# Designing a minibinder against a nuclear transport factor 2 family protein

The target was a nuclear transport factor 2 family protein from the Bacteroidota/Chlorobiota group.

Target sequence: MDNETQLTSEEIKSLRLVKDELEIRALADKFSDAANRKDGEAFQSLWATAGVWKIGPPINMEFKGKENMGASITHMLGLWDFFVQLTGPGVITITADKATARFYVNEIARKTEDKSGNYNLSMYDDELIKENGRWVFLKRTYYTIYQDATTYDGLIQELPKLK

Starting binder sequence: GREERRAIIRALRDAIDLANRGIERDDPRRRRAARRSLDELAELSADDPELSFIVGLAIYALAIGEFRRPTAERLRRLLEAVA

Computed backbone of the complex, before any changes:
Amino acid sequence: MDNETQLTSEEIKSLRLVKDELEIRALADKFSDAANRKDGEAFQSLWATAGVWKIGPPINMEFKGKENMGASITHMLGLWDFFVQLTGPGVITITADKATARFYVNEIARKTEDKSGNYNLSMYDDELIKENGRWVFLKRTYYTIYQDATTYDGLIQELPKLK
Amino acid sequence: GREERRAIIRALRDAIDLANRGIERDDPRRRRAARRSLDELAELSADDPELSFIVGLAIYALAIGEFRRPTAERLRRLLEAVA
Repeated sequence: MDNETQLTSEEIKSLRLVKDELEIRALADKFSDAANRKDGEAFQSLWATAGVWKIGPPINMEFKGKENMGASITHMLGLWDFFVQLTGPGVITITADKATARFYVNEIARKTEDKSGNYNLSMYDDELIKENGRWVFLKRTYYTIYQDATTYDGLIQELPKLK
Repeated sequence: GREERRAIIRALRDAIDLANRGIERDDPRRRRAARRSLDELAELSADDPELSFIVGLAIYALAIGEFRRPTAERLRRLLEAVA
């Protein structure tokens, strides 16, 4: 009569789903953190081998392949004097080792060559898989919901180096 | 082949120059022509990760209007490194 120390099959399944959801949410947070720090290596690690990063209308372009992702983010964000993306709430649907998600994001960016920039409210539409036991982005598609072009006269403070 | 890849590289150099002129001269006809060329190059370079990467960067830079001389020179250097 020591059944209280055993987890049922349904309880084990529920714990795996909680862990998977936490890992996927962390993945989306790591995406914004790596982008904000222009950390190409960290950014590249988030992608499936055949990953696709698509930017939807009006820009309409994509980068393919994990090996290009780190360089892509560093070059793209090098066009901005500063760029900050905040990942907001997300809706995640998990089916075995596949998942889909929607994550809403806020972005502020200012161009290097002048003080013009954008405030963006956007959404990532995501497809995720497990590769080598880890959740990774198979496809992220960026959709702009609202973009407000403006001029930013404020002061940029350099982030400290983080460990 | 190798000859087709060289043609894509030449066209990409021309597209980068056209995009740069379109931005610096505030010339929407050049900007549109550069974008059409880059879109075609994205399709032609789909199986070449190095060229596809540079085409993508060029499209992004042009779309956000950041294609003055420093950006153009950086893209040219990337292209020559893989040419």

All structures and binding effects here are model predictions, and experiments might show something different.

## 1. A63L/E66L

Following A63L/E66L, the target was predicted to be bound far worse than by the parent (the best design so far, here the starting one). Binder Ala63, in helix 3, had rested against target Ile59, and binder Glu66, in the following loop, against target Leu79 and Glu113. The variant could not be placed reliably on the target, so neither its contacts nor the responsible swap could be identified. Both swaps were dropped.

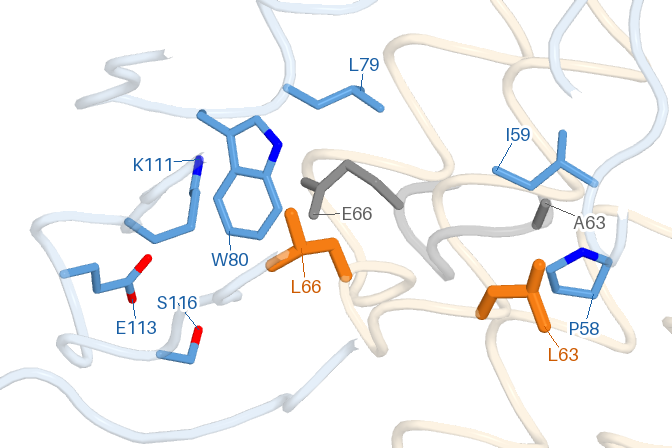
A63L/E66L, with old side chains in gray, new ones in orange and target residues, including Ile59, Leu79 and Glu113, in blue. Dashes in these pictures mark polar contacts in a single prediction; the text counts only contacts that most of the models share.

## 2. P49A/P70Q

Once P49A/P70Q was introduced, the modelled binder held the target about as before. Binder position 49, in helix 3, kept its hydrogen bond to target Asn68, understandably for a bond made through the backbone. In helix 4, binder Pro70 had only grazed target Glu113, and glutamine found no lasting partner. The parent was retained.

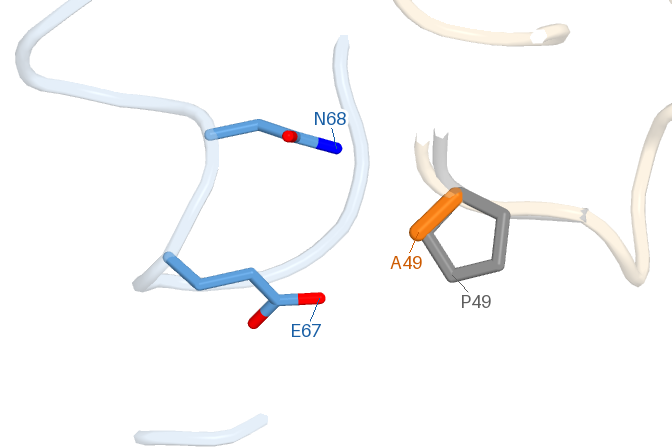
P49A beside target Glu67 and Asn68.

## 3. T71L

With T71L in place, the binder was expected to bind less well. Threonine and leucine both lay against target Leu79 from this helix 4 position, so the extra hydrocarbon reached no new partner. Binder Glu66 meanwhile moved from target Leu79 and Glu113 to Lys111. The larger side chain may have crowded the neighbouring loop, and threonine stayed.

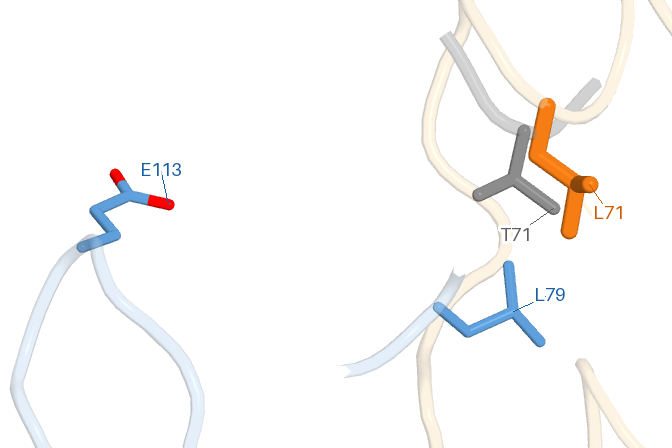
T71L with target Leu79 and Glu113.

## 4. R74N

Under R74N, the predicted interface became neither stronger nor weaker. Binder Arg74 had reached from helix 4 to hydrogen-bond with the backbone of target His75, which the shorter asparagine merely brushed. That bond apparently contributed little, and the parent was kept.

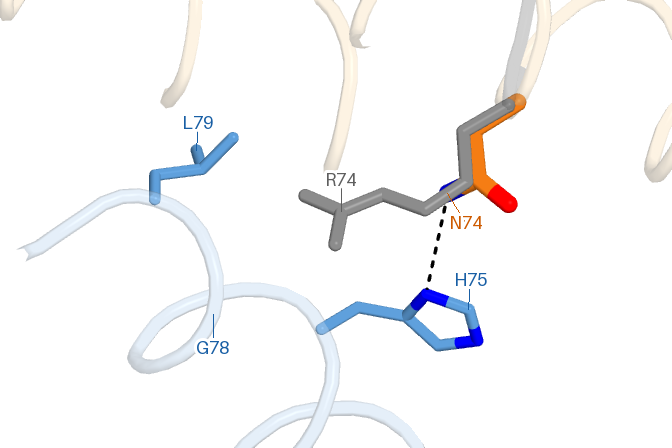
R74N near target His75, Gly78 and Leu79.

## 5. G56V

Carrying G56V, the modelled complex appeared less stable than the parent's. Binder Gly56, in helix 3, had scarcely met target Met61 and Phe63. Valine pressed against both, but the binder shifted. Its Leu57 and Ala61 reached target Leu79, while its Phe53 left target Phe63, Asn68 and Ser72. The branched side chain probably needed more room than the site offered, and it was discarded.

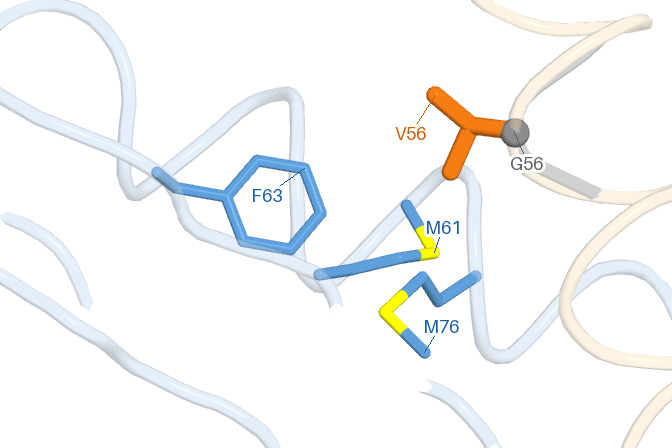
G56V with target Met61, Phe63 and Met76, the old binder overlaid on the new pose.

## 6. G56S

Due to G56S, the predicted interaction was reinforced. Where glycine had offered almost nothing, serine nestled against target Phe63 and hydrogen-bonded to the backbone of target Glu62. Strand backbones can expose polar groups to a partner, and serine seemed small enough to reach one without displacing the helix. This variant became the parent.

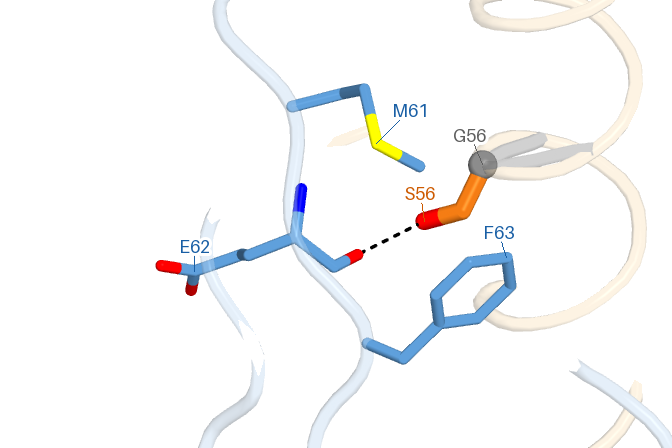
G56S beside target Met61, Glu62 and Phe63.

## 7. I64V/L78V

Following I64V/L78V, the target was predicted to be bound worse than by the parent. Binder Ile64, in helix 3, had contacted target Leu79 and Trp80 and made a backbone hydrogen bond to target Lys111. Valine kept only the Trp80 contact. In helix 4, shortening binder Leu78 nearly removed its contact with target His75. Lost hydrophobic packing was a likely cause, though the swaps could not be judged separately. Neither was kept.

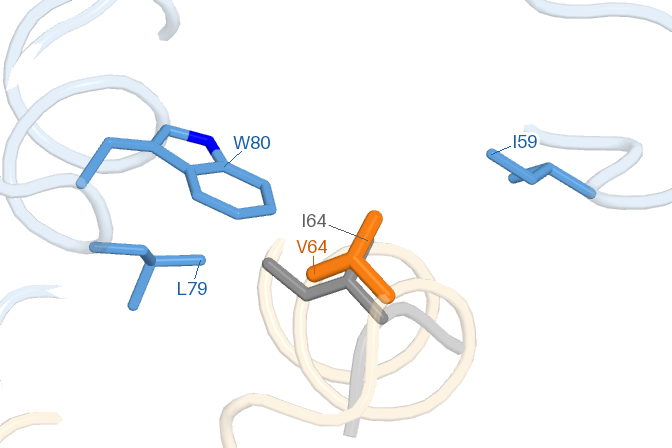
I64V with target Ile59, Leu79 and Trp80.

## 8. S56V/E66D

Once S56V/E66D was introduced, the modelled binder held the target far more loosely. Binder Val56 lay against target Met61 and His75, giving up serine's hydrogen bond, while binder Asp66 formed a salt bridge with target Lys111. The binder shifted again, and its Phe53 left target Phe63 and Asn68. The result of G56V made valine the likelier culprit, although aspartate may have contributed. The parent stood.

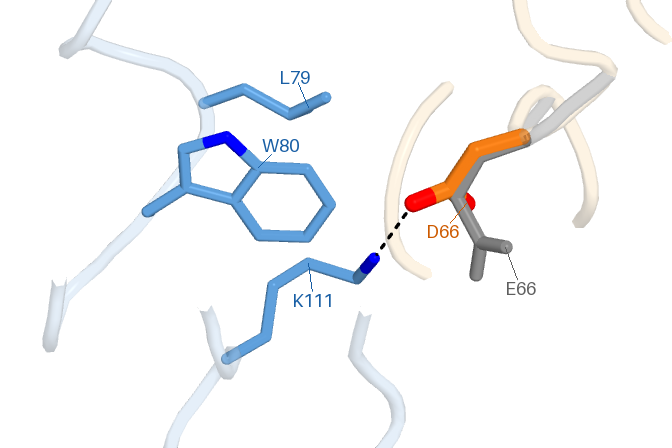
E66D with target Leu79, Trp80 and Lys111, the old binder overlaid on the new pose.

## 9. F53L

With F53L in place, the binder was expected to bind better. Binder Phe53, in helix 3, had touched target Phe63, Asn68, Ala71, Ser72 and His75. Leucine kept Phe63, Asn68 and Ser72. Elsewhere, binder Pro49 gained contacts with target Glu67 and Asn68, binder Tyr60 reached target Met61, and binder Glu66 left the like-charged target Glu113. A side chain less bulky than the aromatic ring may have let the helix settle more comfortably. This variant became the parent.

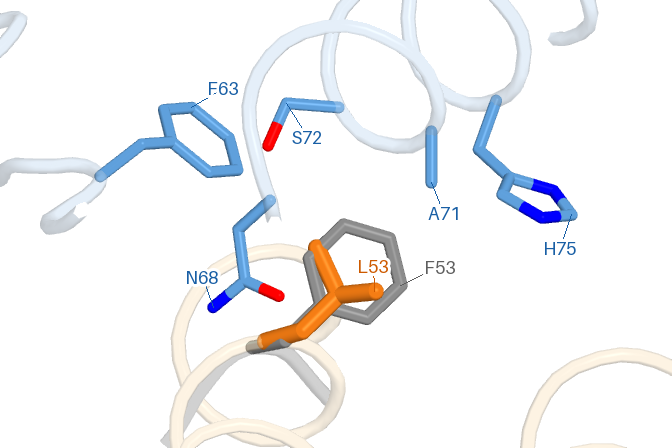
F53L among target Phe63, Asn68, Ala71, Ser72 and His75.

## 10. A58S/E66S

Under A58S/E66S, the predicted interface became stronger. Binder position 58, in helix 3, had no lasting target contact as either residue. Binder Glu66 had by now formed a salt bridge with target Lys111, whereas serine lay against target Glu113. Binder Arg68 lost its own salt bridge to that glutamate, but the backbones of binder Phe67 and Arg68 now hydrogen-bonded to it, as did binder Thr71.

Removing a negative charge plausibly let the loop close around the acidic side chain, although neither swap was tested alone. Both were carried into the new parent.

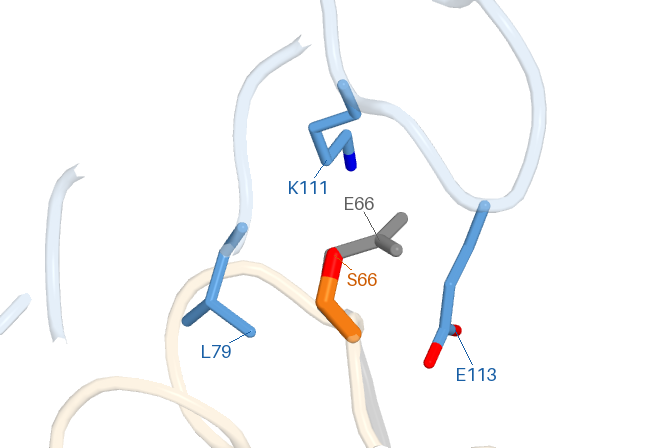
E66S with target Leu79, Lys111 and Glu113.

## 11. I59M

Carrying I59M, the modelled complex appeared about as stable as the parent's. Isoleucine and methionine both leaned on target Met61 from binder helix 3, suggesting that this hydrophobic contact tolerated different shapes. Isoleucine remained.

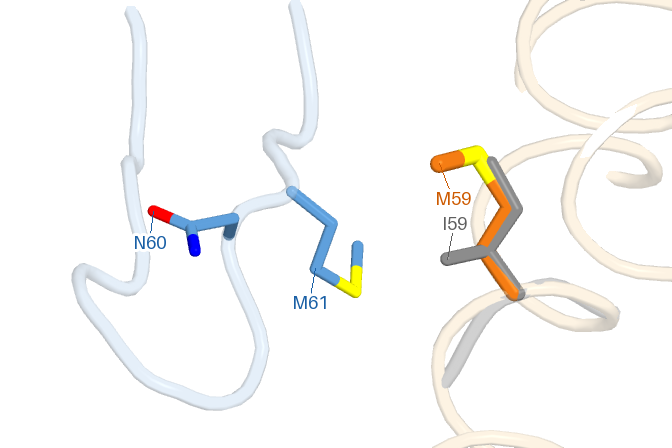
I59M beside target Asn60 and Met61.

## 12. I64A

Due to I64A, the predicted interaction was severely undermined. Alanine preserved the binder's backbone hydrogen bond to target Lys111 but lost the packing against target Leu79 and Trp80. This lone swap pointed to the large hydrophobic side chain as a major support, in agreement with I64V/L78V. It was not kept.

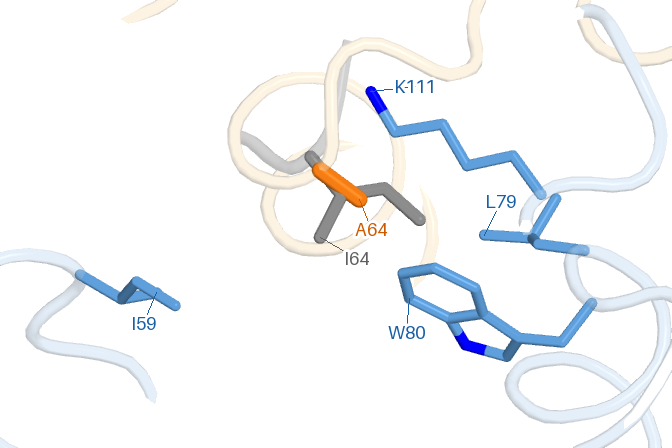
I64A with target Ile59, Leu79, Trp80 and Lys111.

## 13. L53M

Following L53M, the target was predicted to be bound about as well as by the parent. Binder Met53 kept leucine's contacts with target Phe63, Asn68 and Ala71, losing the one with Ser72. The site seemed to accept either of these nonaromatic, hydrophobic side chains, and leucine stayed.

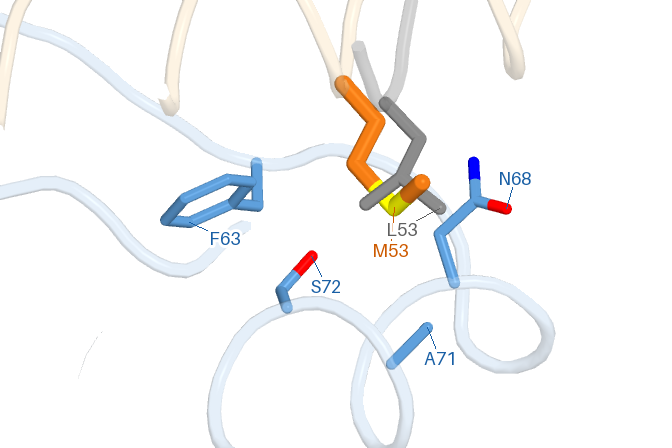
L53M among target Phe63, Asn68, Ala71 and Ser72.

## 14. F67H/R68Q

Once F67H/R68Q was introduced, the modelled binder held the target more loosely. Both binder loop residues lost their backbone hydrogen bonds to target Glu113, and binder Ser66 and Thr71 let go of it too. Side chains can influence backbone bonds by shaping a loop, and losing arginine's positive charge may also have mattered. The swaps were not separated, and both were dropped.

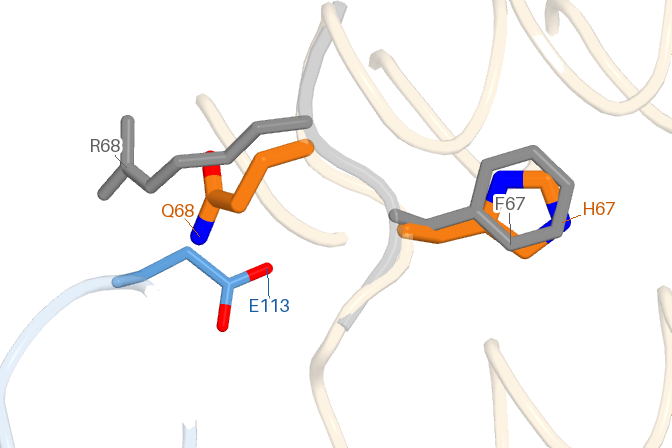
F67H/R68Q near target Glu113.

## 15. R35Q

With R35Q in place, the binder was expected to bind less well. Binder Arg35 had reached from helix 2 to hydrogen-bond with the backbone of target Ile59 and Asn60. Glutamine made no lasting contact, and binder Tyr60 lost touch with target Met61. Arginine's length and charged tip probably suited those backbone carbonyls, and it was retained.

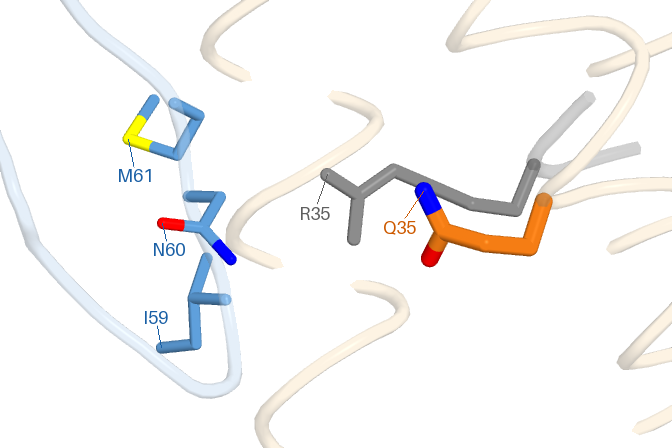
R35Q near target Ile59, Asn60 and Met61.

## 16. A61M

Under A61M, the predicted interface became weaker. Binder Ala61, in helix 3, had only skimmed target Leu79, whereas methionine lay against both target His75 and Leu79. However, binder Tyr60 lost its hydrogen bond to target Trp80, and binder Ile64 lost contact with Leu79. The added bulk apparently displaced more useful interactions, so the swap was discarded.

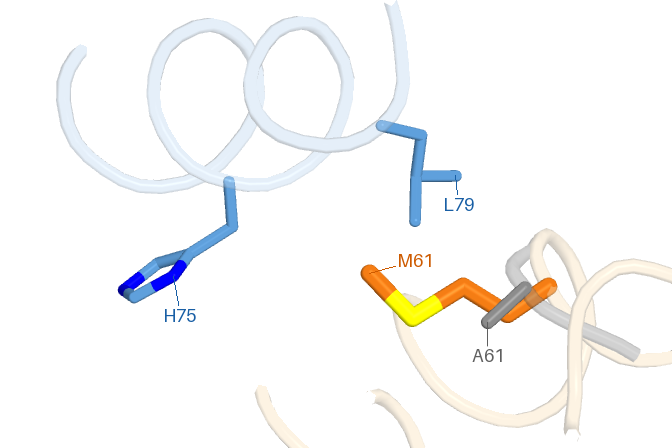
A61M beside target His75 and Leu79.

## The final design

The best design came from variant 10 and carried F53L/G56S/A58S/E66S. It was predicted to bind far better than the starting binder, with a confidently modelled interface.

Final binder sequence: GREERRAIIRALRDAIDLANRGIERDDPRRRRAARRSLDELAELSADDPELSLIVSLSIYALAIGSFRRPTAERLRRLLEAVA

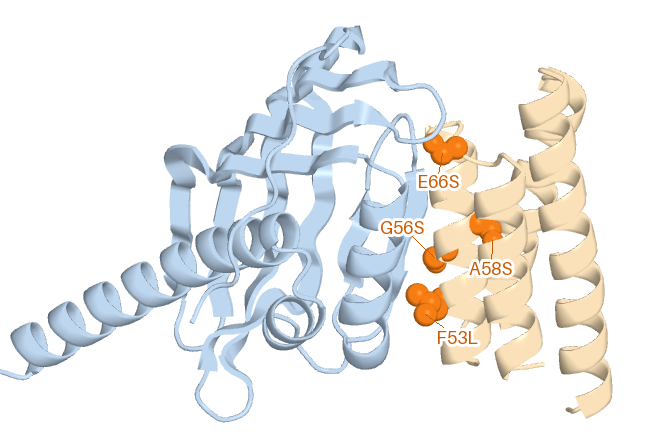
The whole final complex, with the target in pale blue, the binder in pale orange and side chains that differ from the start as orange spheres.

## What this target wants from a binder

The predictions favored a closely fitted hydrophobic face on binder helix 3. Position 64 called for a large hydrophobic residue, here isoleucine, against target Leu79 and Trp80. Leucine or methionine suited position 53, beside target Phe63, and isoleucine or methionine suited position 59, against target Met61. Binder Leu57 and Tyr60 also supplied packing, with the tyrosine hydrogen-bonding to target Trp80, but neither was varied.

The favored polar contacts ran from binder Arg35 to the backbone of target Ile59 and Asn60, and from the small binder Ser56 to the backbone of target Glu62. Around target Glu113, the preferred arrangement combined binder Ser66, Phe67, Arg68 and Thr71, although the loop residues were only changed in paired swaps.

The predictions argued against shrinking binder Ile64, replacing Arg35 with glutamine, or adding bulk with Val56, Met61 or Leu71 on the binder. They favored side chains that fitted while leaving their neighbours' useful contacts intact.